# Reshaping the interface of a minibinder against a DUF2004 protein

The target is a DUF2004 domain-containing protein from Bacteroidota.

Target sequence: MTNYHLPYFEQLPADGLDEYYEAMAVLNGHEIVLDLNLDSRKLSPSGFEKTKHLLEHLADIDSQNKAYIRQDYEDETEGHTVREYLQHHLEDIPQEELAKLIDLDNHNTSPLVQLLDKLKLVRLGLYPDSDEFAICDYSIGEDITNYLIVVYIDQNSNISQLTIES

Starting minibinder: MSRVKRILRRLLRRLRRRYGFPPDSDVDELDAEDIIAILAFAERKGERFPSSHKKAYMEYIKEKRR

Predicted complex (target, then binder):
């Protein structure tokens, strides 16, 4: 085999891989950065098939991640990561800027839930050689904050971690 | 994959979006002096770094100088 074909990244030379590739996708009307990280400059047949499968189902991965994020938000006993992220931003963002994101006069939907609904995928990184197979960055607005909700996906397509990073 | 490259790429994308600097070069194409200049630029613009990020950047710069 002389070339790998991956959605978004197109043709990659199997005998001359780089350590890093970047591409762009449009998901639900917004751009996301995709990156492929090959520290070994090699991509095993298994790594290729898993990478291709994930790329073919980006919308499903995003939906799964958003469901997991909402579950963390709704979990009154163990959930704290998403609420910490959202509460920090309610307190830290100047009210003039916050009013551009959410409706502060909305009596039917809390500001926390409105911010939760603003989270969107901004970057998805693929690491075929790693137990942390995919790392997905979510933001309420990259122009507003450096902080991200980050979802880690393992080699078996299971979410293994949800954290706040910058 | 090195965690430092991931956080540095996040920083680079943020700086390009907000200030139009640095160029679109990938992290692997930057030498140590380029990275030092980028970090200095970020600090002048008021970007703050967690101490764990600062440590990672300094170690990465040392590696690049070899």
């Amino acid at each position: 085999m002389t070339n790998y074909h991956l959605p978004y990244f197109e043709q990659l030379p199997a005998d001359g891989l780089d350590e890093y590739y970047e591409a762009m996708a449009v998901l639900n009307g917004h751009e996301i950065v995709l990156d492929l990280n090959l520290d070994s400059r090699k991509l095993s047949p298994s790594g290729f098939e898993k990478t291709k499968h994930l790329l073919e189902h980006l919308a499903d991965i995003d939906s799964q991640n958003k469901a997991y994020i909402r579950q963390d938000y709704e979990d009154e006993t163990e959930g704290h990561t998403v609420r910490e992220y959202l509460q920090h931003h309610l307190e830290d963002i100047p009210q003039e800027e916050l009013a551009k994101l959410i409706d502060l006069d909305n009596h039917n939907t809390s500001p926390l839930v409105q911010l939760l609904d603003k989270l969107k995928l901004v970057r998805l990184g693929l690491y075929p050689d790693s137990d942390e197979f995919a790392i997905c960055d979510y933001s309420i607005g990259e122009d507003i904050t450096n902080y991200l909700i980050v979802v880690y996906i393992d080699q078996n397509s299971n979410i293994s971690q949800l954290t706040i990073e910058s | 994959m090195s965690r430092v490259k991931r956080i540095l790429r996040r920083l680079l994308r943020r700086l390009r979006r907000r200030y139009g600097f640095p160029p679109d070069s990938d992290v692997d194409e930057l030498d140590a002096e380029d990275i030092i200049a980028i970090l200095a630029f970020a600090e002048r613009k008021g970007e703050r770094f967690p101490s764990s990020h600062k440590k990672a950047y300094m170690e990465y710069i040392k590696e690049k100088r070899r």

Every structure and binding outcome described here is a computational prediction, not a measurement.

## The arginines of helix 1

The first mutant, S2A+R17F, is predicted to be a far worse binder than the starting design, our initial baseline. Binder S2 only grazes target D39, whereas R17, in helix 1, forms a salt bridge with target E142. Phenylalanine cannot pair charges that way, but the mutant has no reliable pose and the two effects cannot be separated.

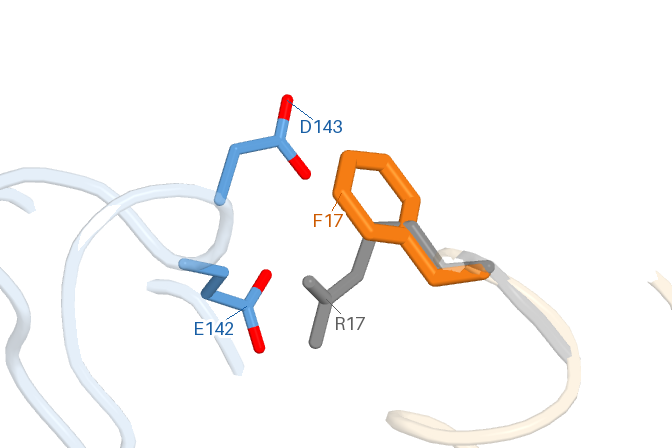
R17F on the baseline pose near target E142 and D143, with the old side chain gray, the new one orange and target residues blue. These views use one predicted model apiece and draw its polar contacts as dashes; only those that persist from model to model count as bonds in the text.

With R9E, the binder is expected to bind far less tightly. R9 rests against target Y20, while glutamate finds no lasting partner and the binder shifts. A negative charge probably suits this largely acidic surface poorly.

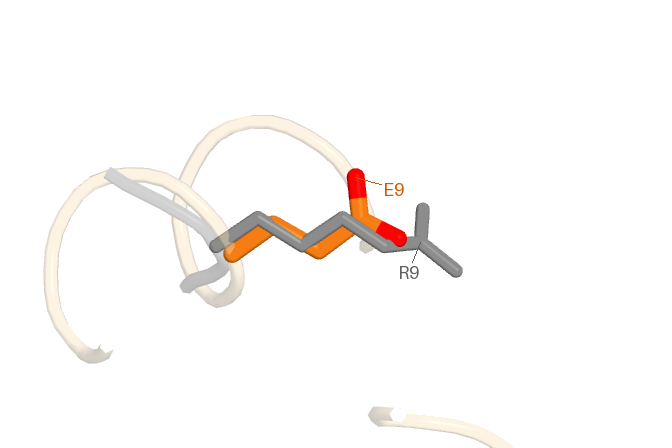
R9E, with the old binder laid onto the new pose and no target residue near enough to draw.

The binder carrying R18P falls far short of the baseline in predicted binding. R18 hydrogen-bonds to target N146 and the backbone of target E142, and the mutant cannot be placed with confidence. Proline cannot donate those bonds and may also distort helix 1.

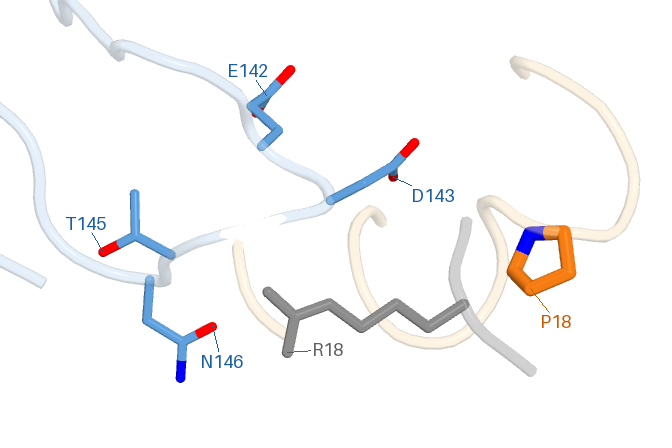
R18P on the baseline pose, beside target E142, D143, T145 and N146.

## Helix 1 and the contacts near the target's C-terminus

The loop mutant R48K is predicted to be a worse binder than the baseline. R48 has no stable contact here, whereas lysine lies against target Y147 and makes a backbone hydrogen bond to target S166. These added contacts do not explain the decline.

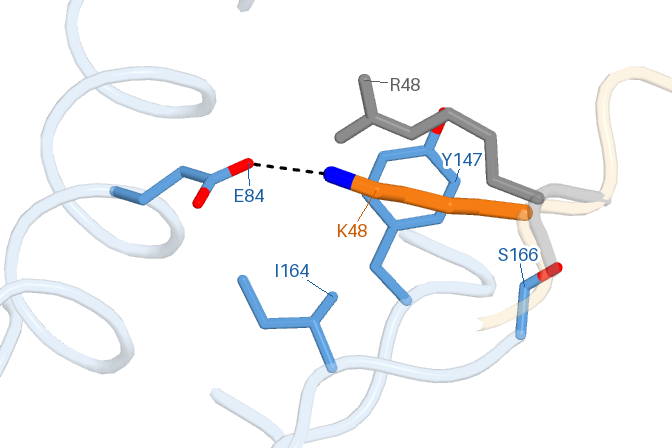
R48K in the new pose, with target E84, Y147, I164 and S166.

With K5R+R9M, binding is expected to weaken. Binder position 5 switches its salt bridge from target E19 to D39, position 9 loses target Y20, and the pose shifts. As with R9E, giving up R9 may be costly, though K5R could contribute.

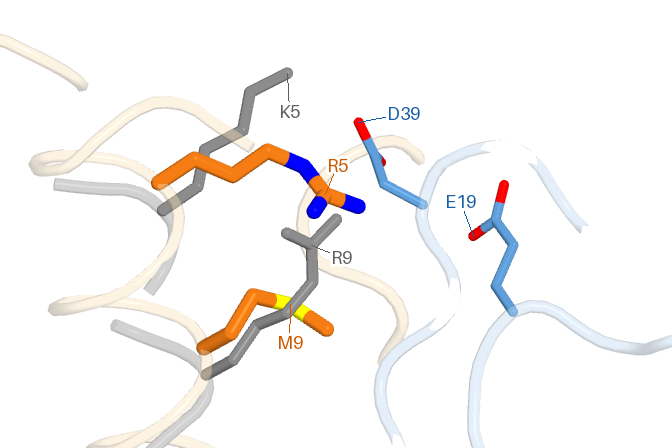
K5R+R9M in the new pose, with target E19 and D39.

The binder carrying E47W+H53E far outperforms the baseline in predicted binding, and both replacements are carried forward. In the loop, tryptophan packs against target N146, where glutamate made a hydrogen bond. In helix 3, H53 hardly reaches target S166, but E53 hydrogen-bonds to its side chain and backbone and packs against it and target E165, despite the latter's like charge.

The pose also shifts, adding contacts from binder R10 to target E165 and from binder R14 to target L148 and the N146 backbone. A closer fit across the site may explain the gain, which cannot be assigned to either replacement alone.

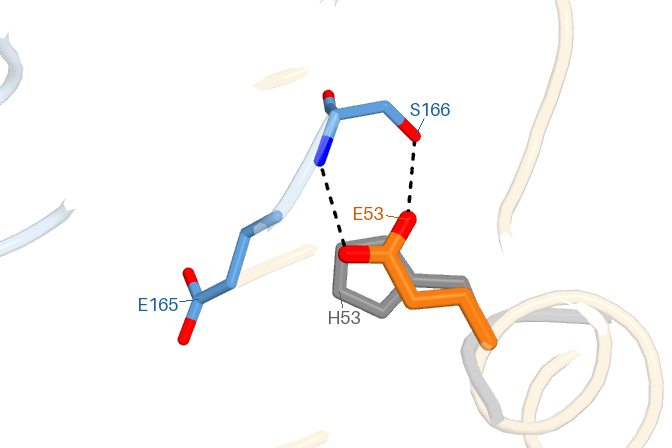
H53E in the new pose, beside target E165 and S166.

The R10E+E53R mutant is predicted to be a far worse binder than this new baseline. R10 forms salt bridges with target D137 and E165 and lies against L148; glutamate offers only a hydrogen bond to target Y127. R53 gains a salt bridge with target E165 but gives up the bonds to S166. The new charge pair apparently cannot repay these losses.

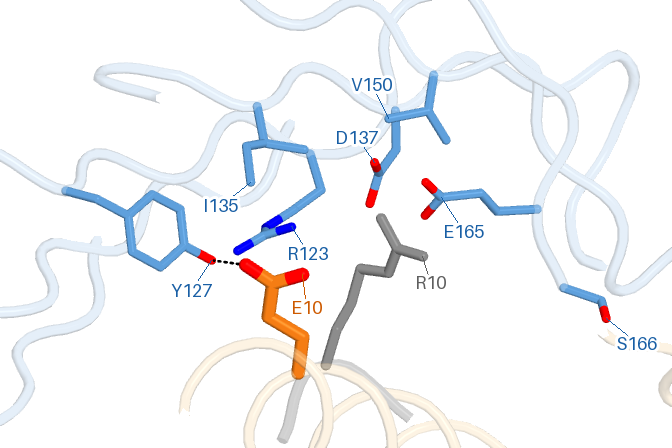
R10E among target residues including R123, Y127, D137 and E165.

With R48K on the current baseline, the binder is expected to bind about as tightly, and R48 stays. Lysine keeps the backbone hydrogen bond to target N146 and the packing against Y147, but lacks the salt bridge that arginine now makes with target D92. That bridge therefore seems dispensable.

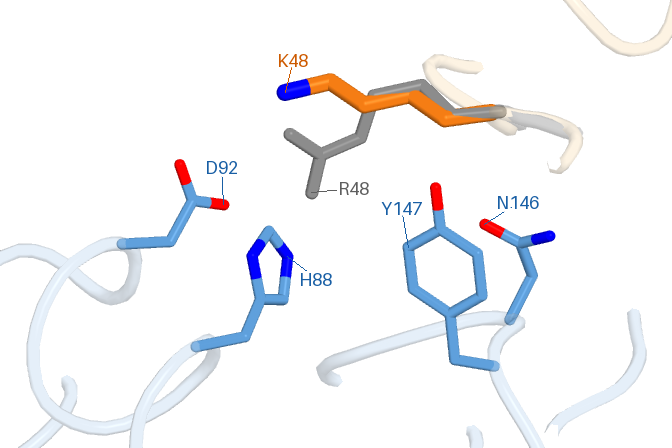
R48K with target H88, D92, N146 and Y147.

## Helix 1 across the target's strands

The binder carrying R13K+R18L underperforms the baseline in predicted binding. K13 still touches target Y20 but lacks arginine's hydrogen bond to target N37. L18 merely brushes target E142, whereas R18 bonds to its backbone and packs against target D143. Binder R9 also changes partners, so several lost polar contacts could contribute.

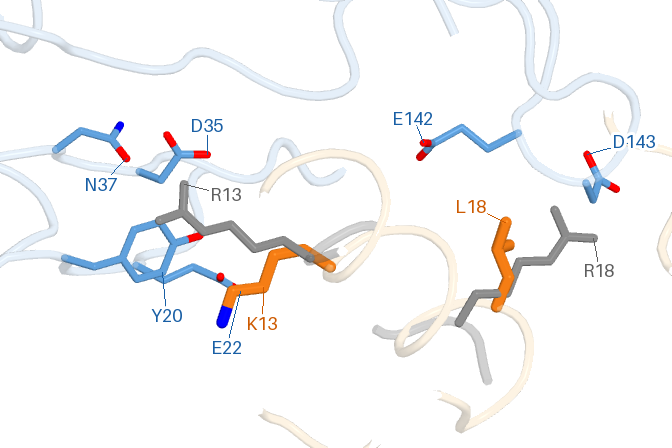
R13K+R18L with target Y20, E22, D35, N37, E142 and D143.

The I7E+R10E mutant is predicted to be a worse binder than the baseline. I7 scarcely meets target E165, and E7 brings a like charge close to it. E10 pairs with target R123 and bonds to Y127, but sits near acidic D35 and abandons the bridges to D137 and E165. Both mutants containing R10E suggest a preference for arginine, although neither isolates it.

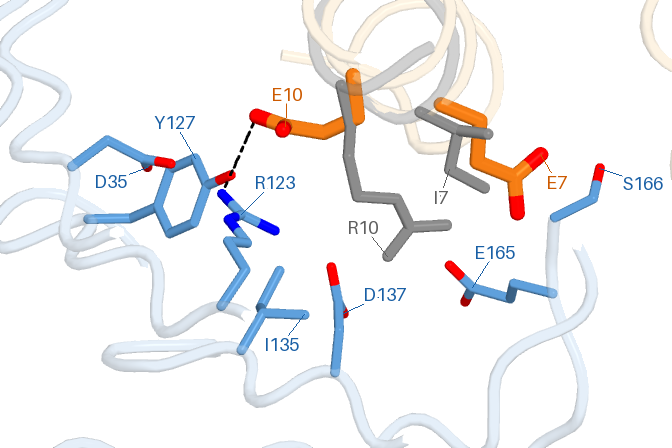
I7E+R10E among target residues including D35, R123, Y127, D137 and E165.

With R13W, far weaker binding is expected. Tryptophan trades arginine's contacts with target Y20 and N37 for a hydrogen bond to E22 and packing against E22 and V33. Binder R17 meanwhile loses its own contact with target V33, so the bulky ring may be intruding on a neighbor's space.

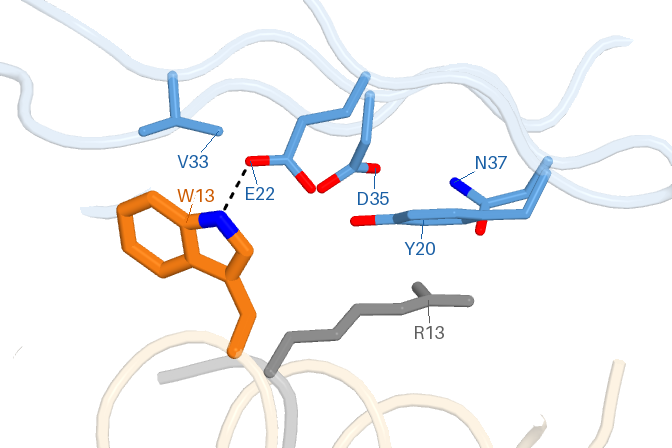
R13W with target Y20, E22, V33, D35 and N37.

## The loop before helix 3 and the start of helix 1

The binder carrying R48H trails the baseline in predicted binding. Like lysine, histidine keeps the contacts with target N146 and Y147 and loses the bridge to D92, so contacts alone do not explain their different outcomes. Histidine's shorter, mostly uncharged side chain may matter.

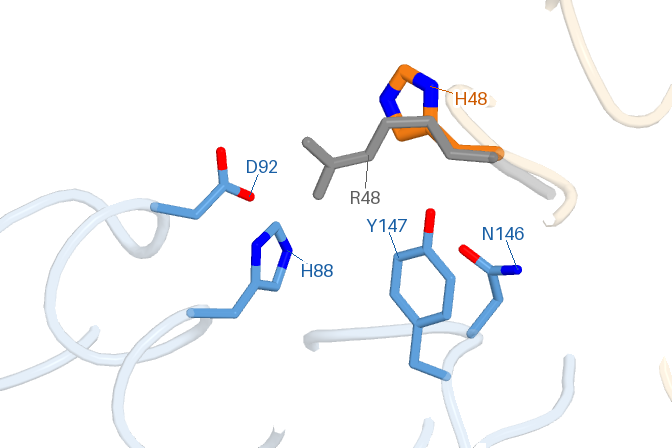
R48H with target H88, D92, N146 and Y147.

The R6M mutant is predicted to be a better binder and becomes the baseline. Methionine gives up a salt bridge with target E132 but keeps the packing against target Y127 and I135. A flexible, nonpolar side chain plausibly suits this hydrophobic patch better than a charged one.

Elsewhere, binder K5 gains a salt bridge with target D39, and binder R48 and F49 engage target S166. Binder E53 loses a hydrogen bond to S166, but also its close approach to the like charge of target E165.

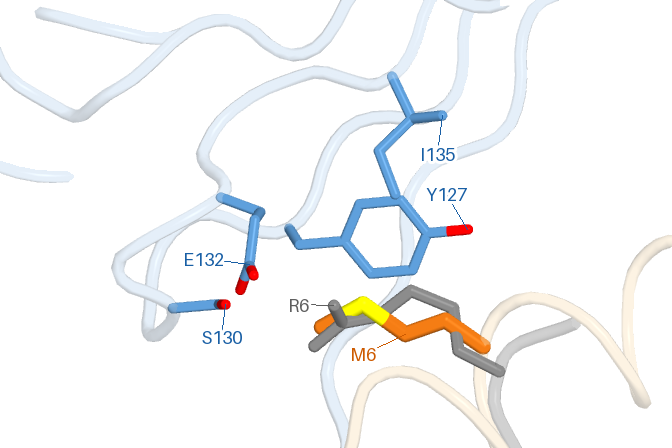
R6M with target Y127, S130, E132 and I135.

With R3K, the binder is expected to bind far less tightly. Lysine preserves the packing against target Y152 and the hydrogen bond to Q161, but not the salt bridge with E132. Binder K5, M6 and R48 lose contacts too. Charge alone seems insufficient: arginine's longer reach and broad tip may let it serve these partners together.

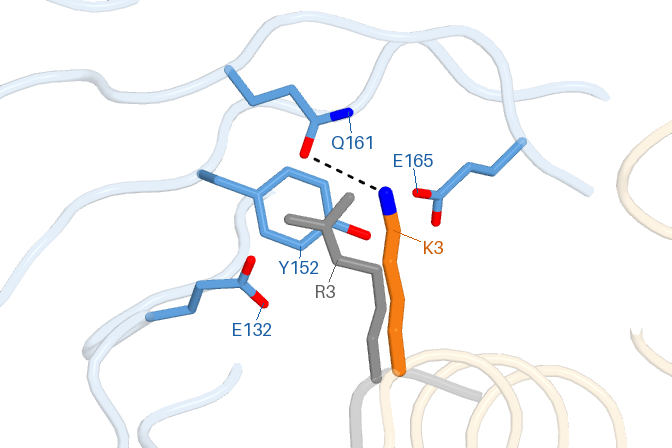
R3K with target E132, Y152, Q161 and E165.

The binder carrying P50A underperforms the baseline in modelled binding. This loop proline nestles against target Y147, I164 and E165, while alanine holds no lasting contact. The ring probably supplies both packing surface and loop stiffness.

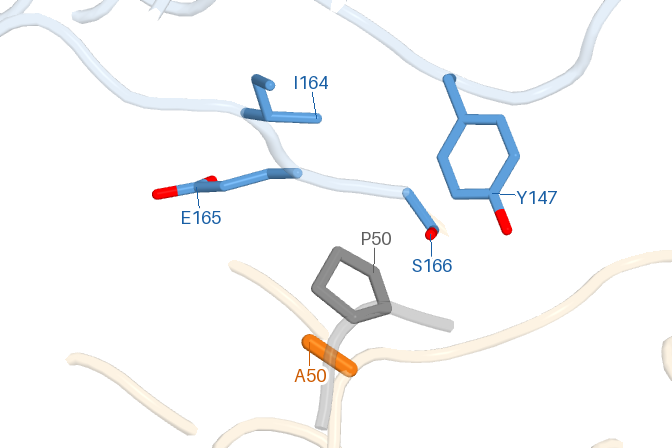
P50A with target Y147, I164, E165 and S166.

The R48A mutant is predicted to be a far worse binder than the baseline. The backbone hydrogen bonds to target N146 and S166 disappear, the pose shifts, and binder M1 and K5 lose target D39. Alanine has the same backbone atoms as arginine, which suggests that the long side chain helps position the loop.

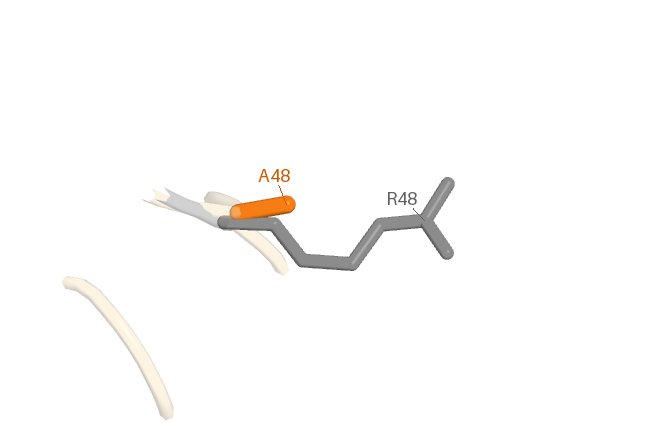
R48A, with the old binder laid onto the new pose and no target residue near enough to draw.

With R48K in the M6 background, predicted binding is about unchanged, and the baseline keeps arginine. Lysine retains the backbone bonds to target N146 and S166 and adds packing against Y147. A long, positive side chain seems to serve here, though lysine's poorer showing in the starting design indicates that context matters.

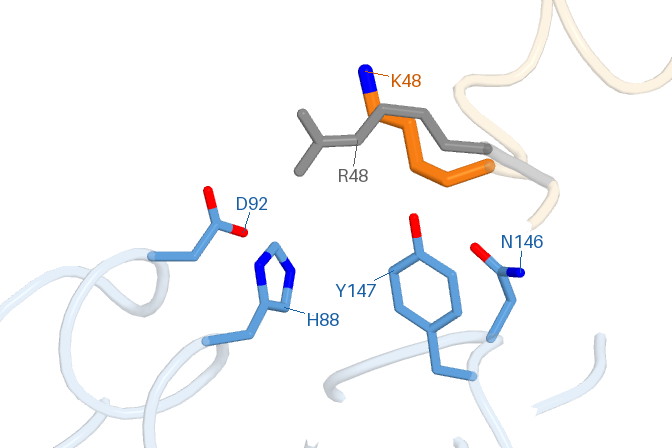
R48K beside target H88, D92, N146 and Y147.

## The C-terminal end of helix 1

The binder carrying R17I+R18N falls far below the baseline in predicted binding. In the baseline, R17 forms a salt bridge with target E22, and R18 bonds to the backbone of target E142. The mutant docks differently, with I17 against target Y127 and N18 against target D39. The arginines may help set the binder's orientation, though their separate roles are unresolved here.

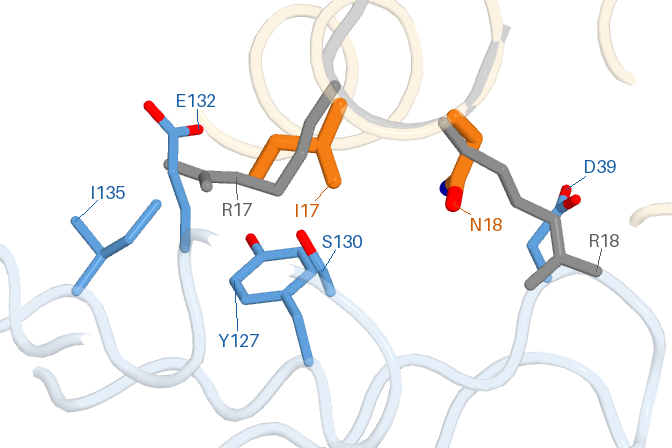
R17I+R18N in the new pose, with target D39, Y127, S130, E132 and I135.

## The whole interface

The best design carries R6M+E47W+H53E. It is predicted to bind far better than the starting design, and its interface is modelled with confidence.

Final minibinder: MSRVKMILRRLLRRLRRRYGFPPDSDVDELDAEDIIAILAFAERKGWRFPSSEKKAYMEYIKEKRR

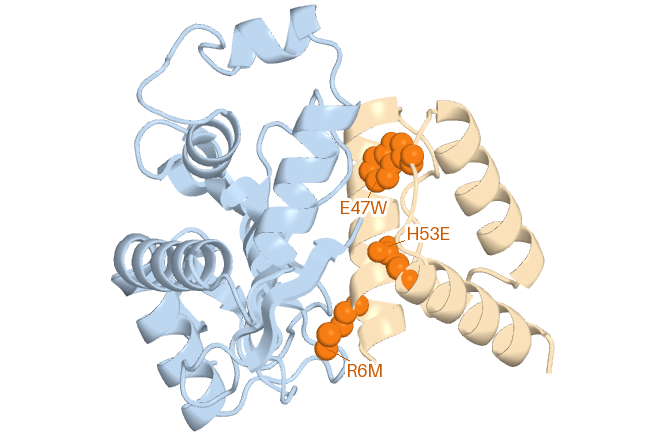
The final complex, with the target pale blue, the binder pale orange and the side chains of R6M+E47W+H53E as orange spheres.

The predictions favor an arginine-rich helix 1 against this acidic target. Single replacements support keeping binder R3, which meets target E132, Y152 and Q161, along with R9 at target D39, R13 at target Y20 and R18 at the target E142 backbone. Binder R10, bridging target D137 and E165, and R17, paired with target E22, also appear valuable, but that evidence comes only from double mutants. Position 6 is the exception, where methionine is preferred against target Y127 and I135.

Around target N146, Y147 and the C-terminus, the predictions favor binder W47 and E53 taken together, proline at 50, and a long, positive side chain at 48, where lysine matches arginine once W47 and E53 are present. They disfavor the acidic replacements tried in helix 1, proline at 18, tryptophan at 13, alanine or histidine at 48, alanine at 50, and even the seemingly conservative lysine at 3.